# Refining a nanobody against a Clostridiaceae UPF0342 protein

The target was the UPF0342 protein EDD71_105161 from Clostridiaceae, or possibly one domain of it. The site was largely helical and mixed hydrophobic, polar and charged side chains.

Target sequence: MSVYDKAHELARALKVAPEVVEYKRALDKIKANEKNKKMVDDFRNKQIEMYKLKMEGKEPSKEQMDAINNLMGIISLNSDIREFLGAEMRFSRLWEDIMKILGDAVDIDLDFGQNK

Starting nanobody (VHH): QVQLQESGGGLVQPGGSLRLSCAASGFTFSDYAMGWFRQAPGKEREFVAASIPEIGLTNYADSVKGRFTISTDNAKNTVYLQMNSLNSGDTAVYYCAAGRPGGLYTLLAEFYDYWGQGTQVTVSS

This is the structural model for those sequences.
Amino acid sequence: MSVYDKAHELARALKVAPEVVEYKRALDKIKANEKNKKMVDDFRNKQIEMYKLKMEGKEPSKEQMDAINNLMGIISLNSDIREFLGAEMRFSRLWEDIMKILGDAVDIDLDFGQNK
Amino acid sequence: QVQLQESGGGLVQPGGSLRLSCAASGFTFSDYAMGWFRQAPGKEREFVAASIPEIGLTNYADSVKGRFTISTDNAKNTVYLQMNSLNSGDTAVYYCAAGRPGGLYTLLAEFYDYWGQGTQVTVSS
Repeated sequence: MSVYDKAHELARALKVAPEVVEYKRALDKIKANEKNKKMVDDFRNKQIEMYKLKMEGKEPSKEQMDAINNLMGIISLNSDIREFLGAEMRFSRLWEDIMKILGDAVDIDLDFGQNK
Repeated sequence: QVQLQESGGGLVQPGGSLRLSCAASGFTFSDYAMGWFRQAPGKEREFVAASIPEIGLTNYADSVKGRFTISTDNAKNTVYLQMNSLNSGDTAVYYCAAGRPGGLYTLLAEFYDYWGQGTQVTVSS
């Protein structure tokens, strides 16, 4: 039985997984509303910004914190955006879990912390 | 198995203070995101405060900023919510919640996998 046969079986299961179906449906709703799409893009950019600050050993400025709080206040009142962000998070967890299963199975040690 | 148990709720006068505690069991690592939510009767559960360890951030709802402080004691597997200058709008059941690391998603109730049973806070009016 080939690895490719099993990959196609996984793809078929993903196609009907609730996490994938719900994510696609919520994404369609977001795309239909330009203001909501901009808010989702802003949320993603702020998340990236916060991870970059942590990687640099820095804390967010007052201005950055105020911007996060303002955005989350708006998002908390918008059920379509909350639904989408929840669906995106659940899909991302499924994807991470699958990637971990595959990574553990092949057991490849990529030691990027050592200088060679 | 993860269990969360809140304590420290009660009746308090306006302007008073309370400290809520949430003890975690089956939850042995400091890397989980911890949050506090509250729910008044007939309302949706709302975000109060979260500790987001993977980005080193604590965040607060605007309605409690400057009055409430979230903190943790990793040795005791316990998260706290210090609530000062309480008013009648703070009357609610307060819930502790835990979830896998997720950055800013921790500001959403939908992120959390584990919830406590809640502790009642009543600010007398």

Residues are numbered sequentially along each chain, not by an antibody scheme. Each candidate was made from, and compared with, the current lead, initially the starting nanobody. All structures and effects were computational predictions, not measurements.

## 1. Glu54Thr/Gly103Ile

Glu54Thr/Gly103Ile was predicted to be deleterious. In CDR2, Glu54 had rested against target Tyr51, whereas threonine found no steady partner. In CDR3, Ile103 packed against that tyrosine, which glycine had only grazed, but the exchange apparently did not pay.

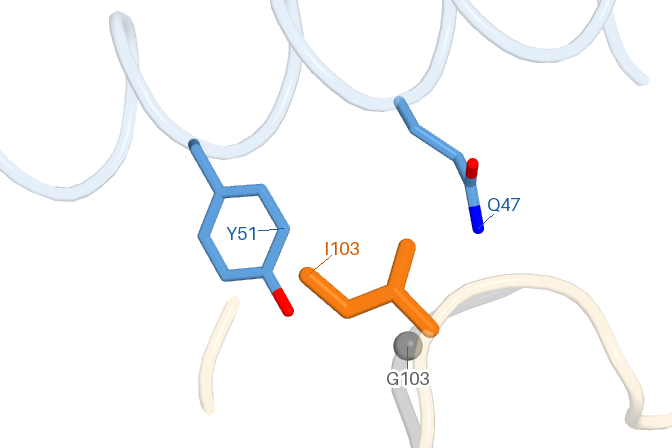
Gly103Ile near target Gln47 and Tyr51, with the old residue gray, the new one orange and the target's residues blue. Only one of the repeated predictions is pictured each time, with dashes for its possible hydrogen bonds; some don't hold up in repeat predictions, and the text doesn't count them.

## 2. Leu57Glu/Leu104Phe

The modelled interaction got weaker with Leu57Glu/Leu104Phe. Leu57 had touched target Met65, while Glu57 met target Pro60 and lay near target Glu59, a likely source of repulsion. Phe104 found hydrophobic partners but lacked the backbone hydrogen bond that leucine had made to target Gln47.

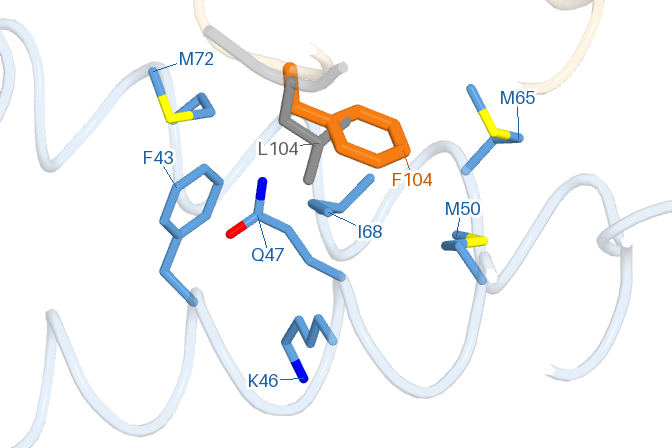
Leu104Phe among target Phe43, Gln47, Met50, Met65 and Ile68.

## 3. Glu54Gln

The Glu54Gln candidate was predicted to bind more weakly. Glutamate had packed against target Tyr51, and with glutamine the nanobody could not be placed reliably. The two are similar in size, which suggests that charge mattered, although the packing contact does not explain why.

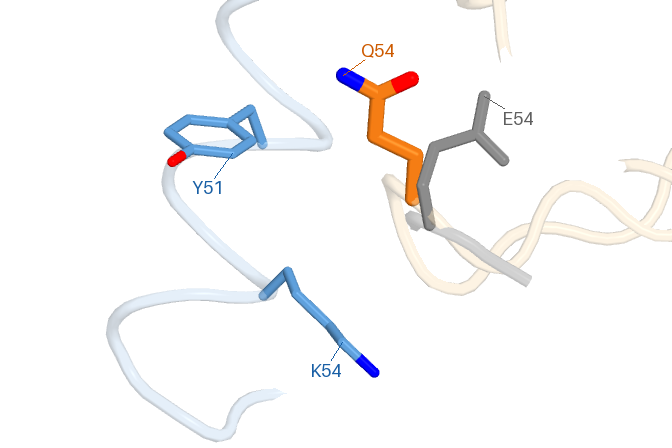
Glu54Gln beside target Tyr51 and Lys54.

## 4. Thr58Ile/Leu107Pro

Thr58Ile/Leu107Pro had a negative predicted effect. Thr58 had only brushed target Met65, while Leu107 had leaned on target Met72. The new binding geometry was uncertain. Proline restricts the backbone and may have distorted CDR3, but neither replacement was tested alone.

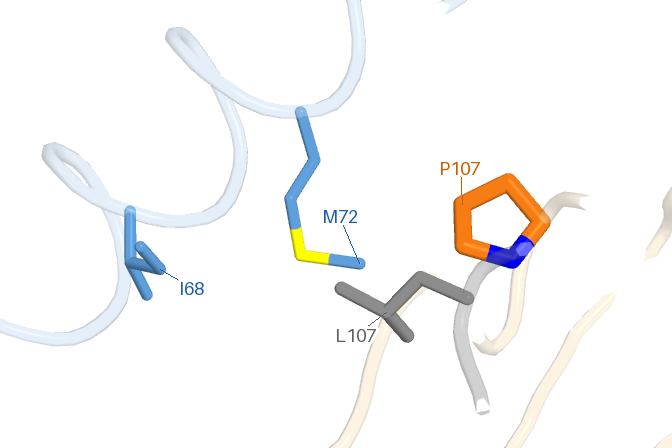
Leu107Pro near target Ile68 and Met72.

## 5. Arg100Gly/Leu104Phe

Arg100Gly/Leu104Phe was predicted to destabilize the complex greatly. Arg100 had formed salt bridges with target Glu96 and Asp97, and Leu104 had nestled among target Phe43, Lys46, Gln47 and Ile68. No dependable arrangement emerged, perhaps because two attachment points were disturbed at once.

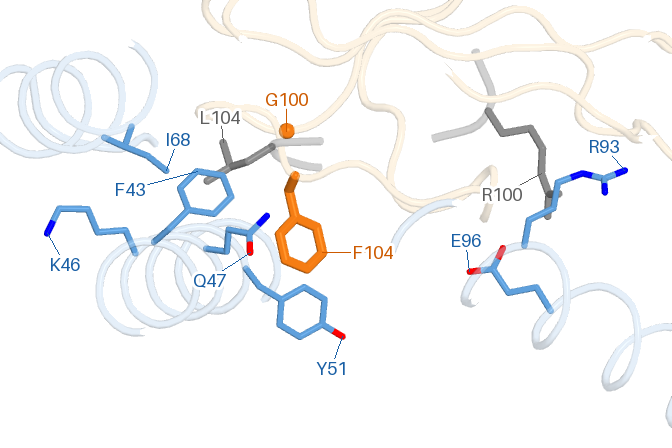
Arg100Gly and Leu104Phe with target Phe43, Gln47, Ile68, Arg93 and Glu96.

## 6. Arg100Ile/Tyr105Met

Weaker binding was predicted for Arg100Ile/Tyr105Met. Ile100 kept none of arginine's salt bridges. Met105 still touched target Phe43 and Leu85 but lost tyrosine's hydrogen bond to target Glu88. The nanobody also shifted, and its Leu104 left target Phe43 and Lys46.

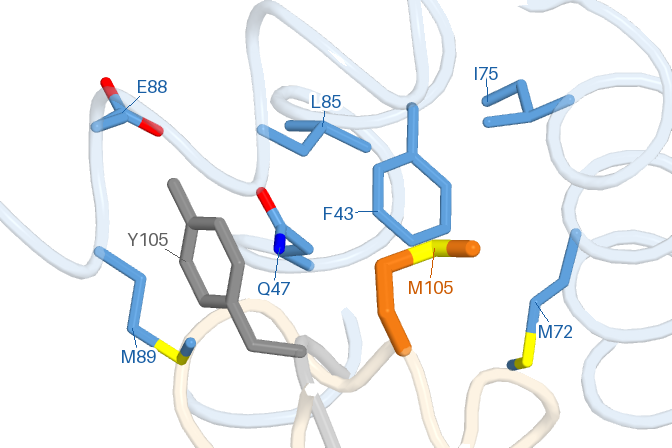
Tyr105Met among target Phe43, Met72, Ile75, Leu85 and Glu88.

## 7. Leu107Asp

Leu107Asp was predicted to be strongly deleterious. Leucine had covered target Met72, and with aspartate the model settled on no trustworthy placement. A carboxylate gives up favorable contacts with water when pressed against methionine, which probably made it a poor fit.

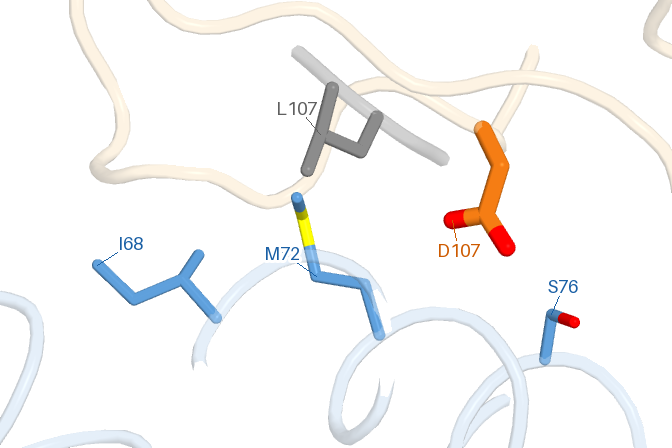
Leu107Asp near target Ile68, Met72 and Ser76.

## 8. Gly102His

Gly102His was predicted to be beneficial, and this candidate became the current lead. Glycine had scarcely reached target Gln47 and Tyr51, whereas histidine packed against target Glu96 and hydrogen-bonded to it. A polar ring thus seemed to put an underused position to work. Elsewhere, the hydrogen bond to target Asn69 passed from the nanobody's Asn59 to its Thr58 backbone, and its Leu108 reached target Arg82.

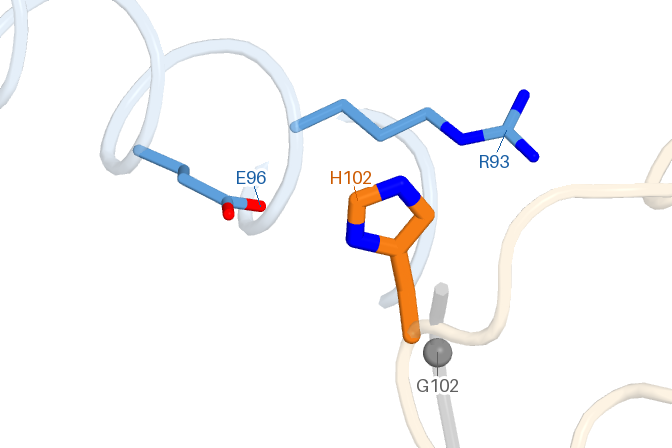
Gly102His beside target Arg93 and Glu96.

## 9. Leu107Ile/Phe111Ile

The predicted effect of Leu107Ile/Phe111Ile was negative. Position 107 traded target Met72 and Arg82 for Ile75 and Ser76. Ile111 preserved phenylalanine's contact with target Met89 and its backbone hydrogen bond to target Arg93. The nanobody's His102 lost its hydrogen bond to target Glu96, so the cost may have been partly indirect.

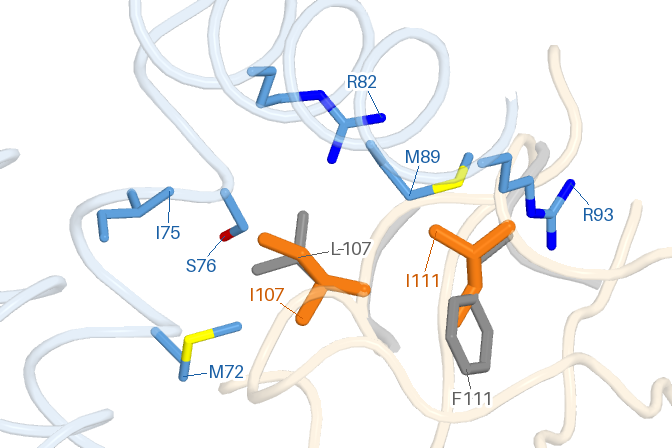
Leu107Ile and Phe111Ile with target Met72, Ile75, Ser76, Met89 and Arg93.

## 10. Leu108Ser/Asp113Glu

With Leu108Ser/Asp113Glu, the modelled interaction got much weaker. Leu108 had lain against target Arg82 and Leu85, and Asp113 had formed a salt bridge with target Arg93. The candidate could not be positioned with confidence. Serine offers little packing surface and glutamate lengthens the acid's reach, so either could have contributed.

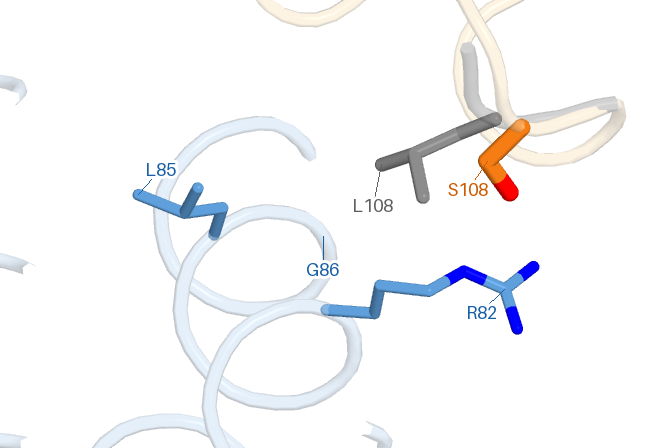
Leu108Ser near target Arg82, Leu85 and Gly86.

## 11. Thr58Ile/His102Arg

Thr58Ile/His102Arg was predicted to bind far more weakly. Position 58 lost its backbone hydrogen bond to target Asn69. Arg102 replaced histidine's hydrogen bond to target Glu96 with a salt bridge, but also brought positive charge close to target Arg93. That repulsion may have offset the new attraction.

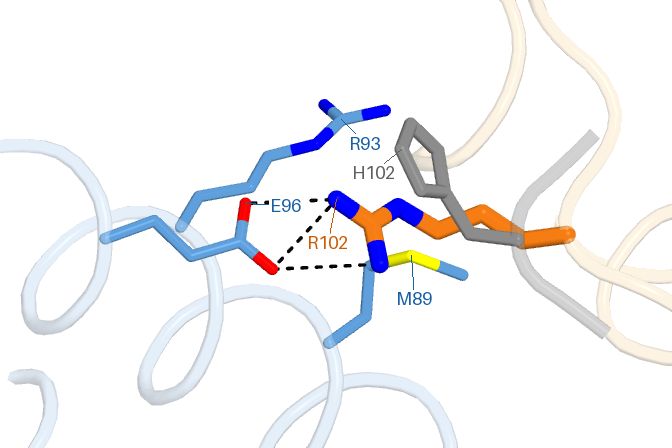
His102Arg among target Met89, Arg93 and Glu96.

## 12. Leu107Ile/Leu108Asp

Leu107Ile/Leu108Asp was predicted to stabilize the complex, and both replacements were carried forward. Where Leu108 had packed against target Arg82 and Leu85, aspartate formed a salt bridge with the arginine. Ile107 retained target Met72 and added Ser76, while the nanobody's His102 switched its hydrogen bond from target Glu96 to Glu88. Charge pairing is a plausible reason for the gain, though its share was not isolated.

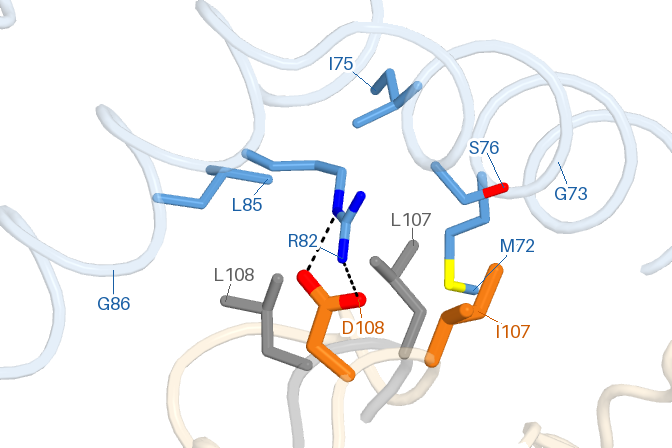
Leu107Ile and Leu108Asp with target Met72, Ser76, Arg82 and Leu85.

## 13. Gly103Asp/Leu104Asp

A large negative effect was predicted for Gly103Asp/Leu104Asp. Gly103 had made little contact, but Leu104 had sat among target Gln47, Met50, Tyr51 and Ile68. No reliable binding mode was found. Adjacent acids probably suited this largely nonpolar patch badly.

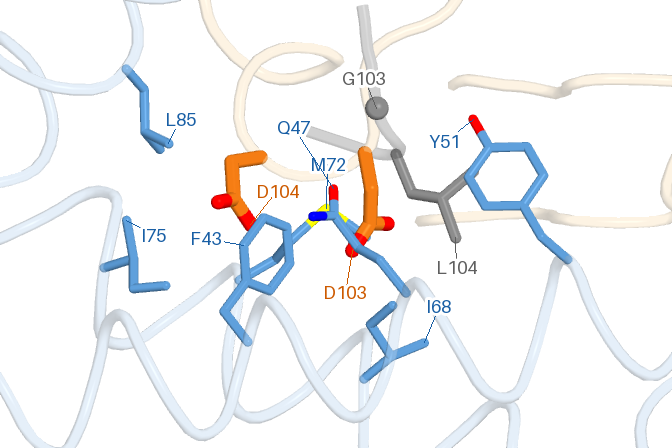
Gly103Asp and Leu104Asp laid onto the current lead's pose, near target Phe43, Gln47, Tyr51 and Ile68.

## 14. Glu54Ile/Glu110Thr

Glu54Ile/Glu110Thr was predicted to be highly deleterious. In the current lead, Glu54 formed a salt bridge with target Lys54, and Glu110 another with target Arg90. Ile54 still touched the lysine and Thr110 made a backbone hydrogen bond to target Arg93, but both charge pairs were gone, which likely explains the decline.

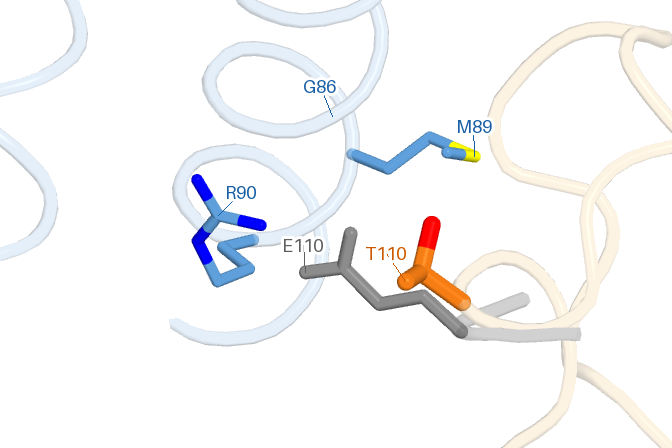
Glu110Thr near target Gly86, Met89 and Arg90.

## 15. Asn59Ile/Phe111Ile

The Asn59Ile/Phe111Ile candidate was predicted to bind more tightly and became the current lead. Asn59 had touched only target Asn69, whereas isoleucine also reached the hydrophobic Ile68 and Met72. The nanobody's framework residues Tyr60 and Lys65 gained hydrogen bonds to target Asn69.

Ile111 gave up phenylalanine's contacts with target Leu85 and Gly86, kept Met89 and made a backbone hydrogen bond to Arg93. Phe111Ile had also appeared in the unsuccessful candidate 9, hinting that position 59 mattered here, but the differing backgrounds leave the credit unresolved.

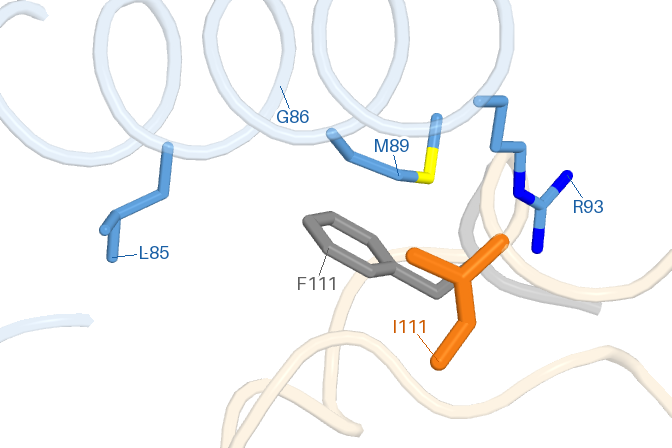
Phe111Ile among target Leu85, Gly86, Met89 and Arg93.

## 16. Gly56Ala/Arg100Val

Gly56Ala/Arg100Val was predicted to be neutral and was not kept. Ala56 packed against target Glu59, which glycine had only skimmed. Val100 lost arginine's salt bridge to target Asp97 and nearly all contact with target Arg93, but also removed a positive charge beside the latter. Gains and losses may have cancelled.

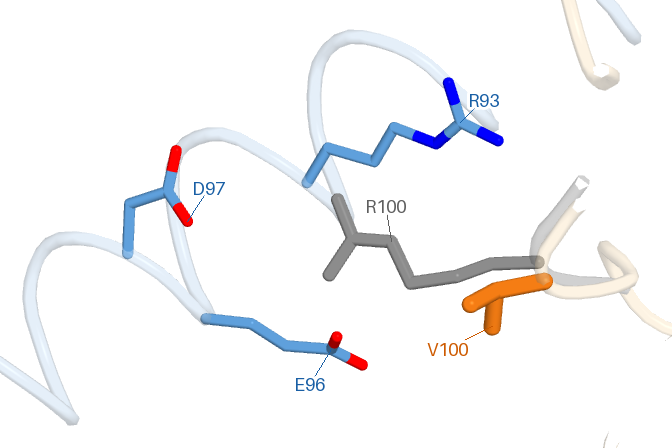
Arg100Val near target Arg93, Glu96 and Asp97.

## The final design and what the target favors

Candidate 15 was the best overall, carrying Asn59Ile/Gly102His/Leu107Ile/Leu108Asp/Phe111Ile. Its interface was modelled with confidence, and its predicted interaction was far stronger than the starting nanobody's.

Final sequence: QVQLQESGGGLVQPGGSLRLSCAASGFTFSDYAMGWFRQAPGKEREFVAASIPEIGLTIYADSVKGRFTISTDNAKNTVYLQMNSLNSGDTAVYYCAAGRPHGLYTIDAEIYDYWGQGTQVTVSS

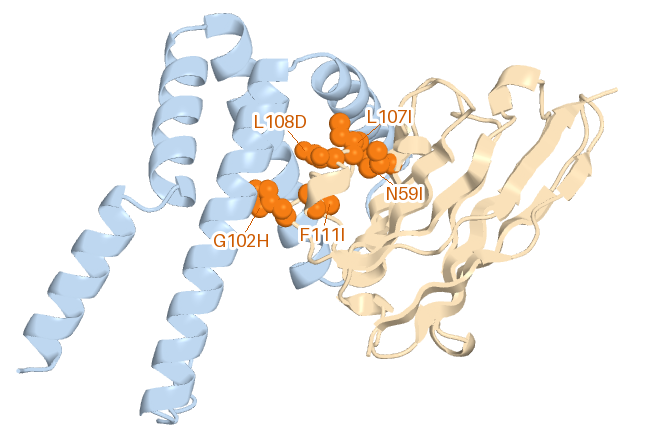
The final complex, with the target pale blue, the nanobody pale orange and the side chains that differ from the start as orange spheres.

The predictions favored hydrophobic side chains over target Phe43, Met50, Ile68, Met72, Leu85 and Met89. The nanobody supplied aliphatic residues at 55, 57, 59, 104, 107 and 111, together with Tyr105. Around these, the favored design paired Glu54, Glu110 and Asp113 with target Lys54, Arg90 and Arg93, respectively. Asp108 paired with target Arg82 when introduced, although that bridge was not evident in the final model. At nanobody position 102, histidine was preferred to glycine and hydrogen-bonded to a target glutamate. Arg100, facing mixed charges, was less clearly required.

The predictions argued against neutralizing the nanobody's Glu54 or placing an acid at 107. On the less certain evidence of paired replacements, they also disfavored acids at 57, 103 and 104, phenylalanine at 104, proline at 107, arginine at 102 and loss of the acid at 110. Overall, they favored acids facing the target's basic residues and nonpolar side chains on its hydrophobic surface.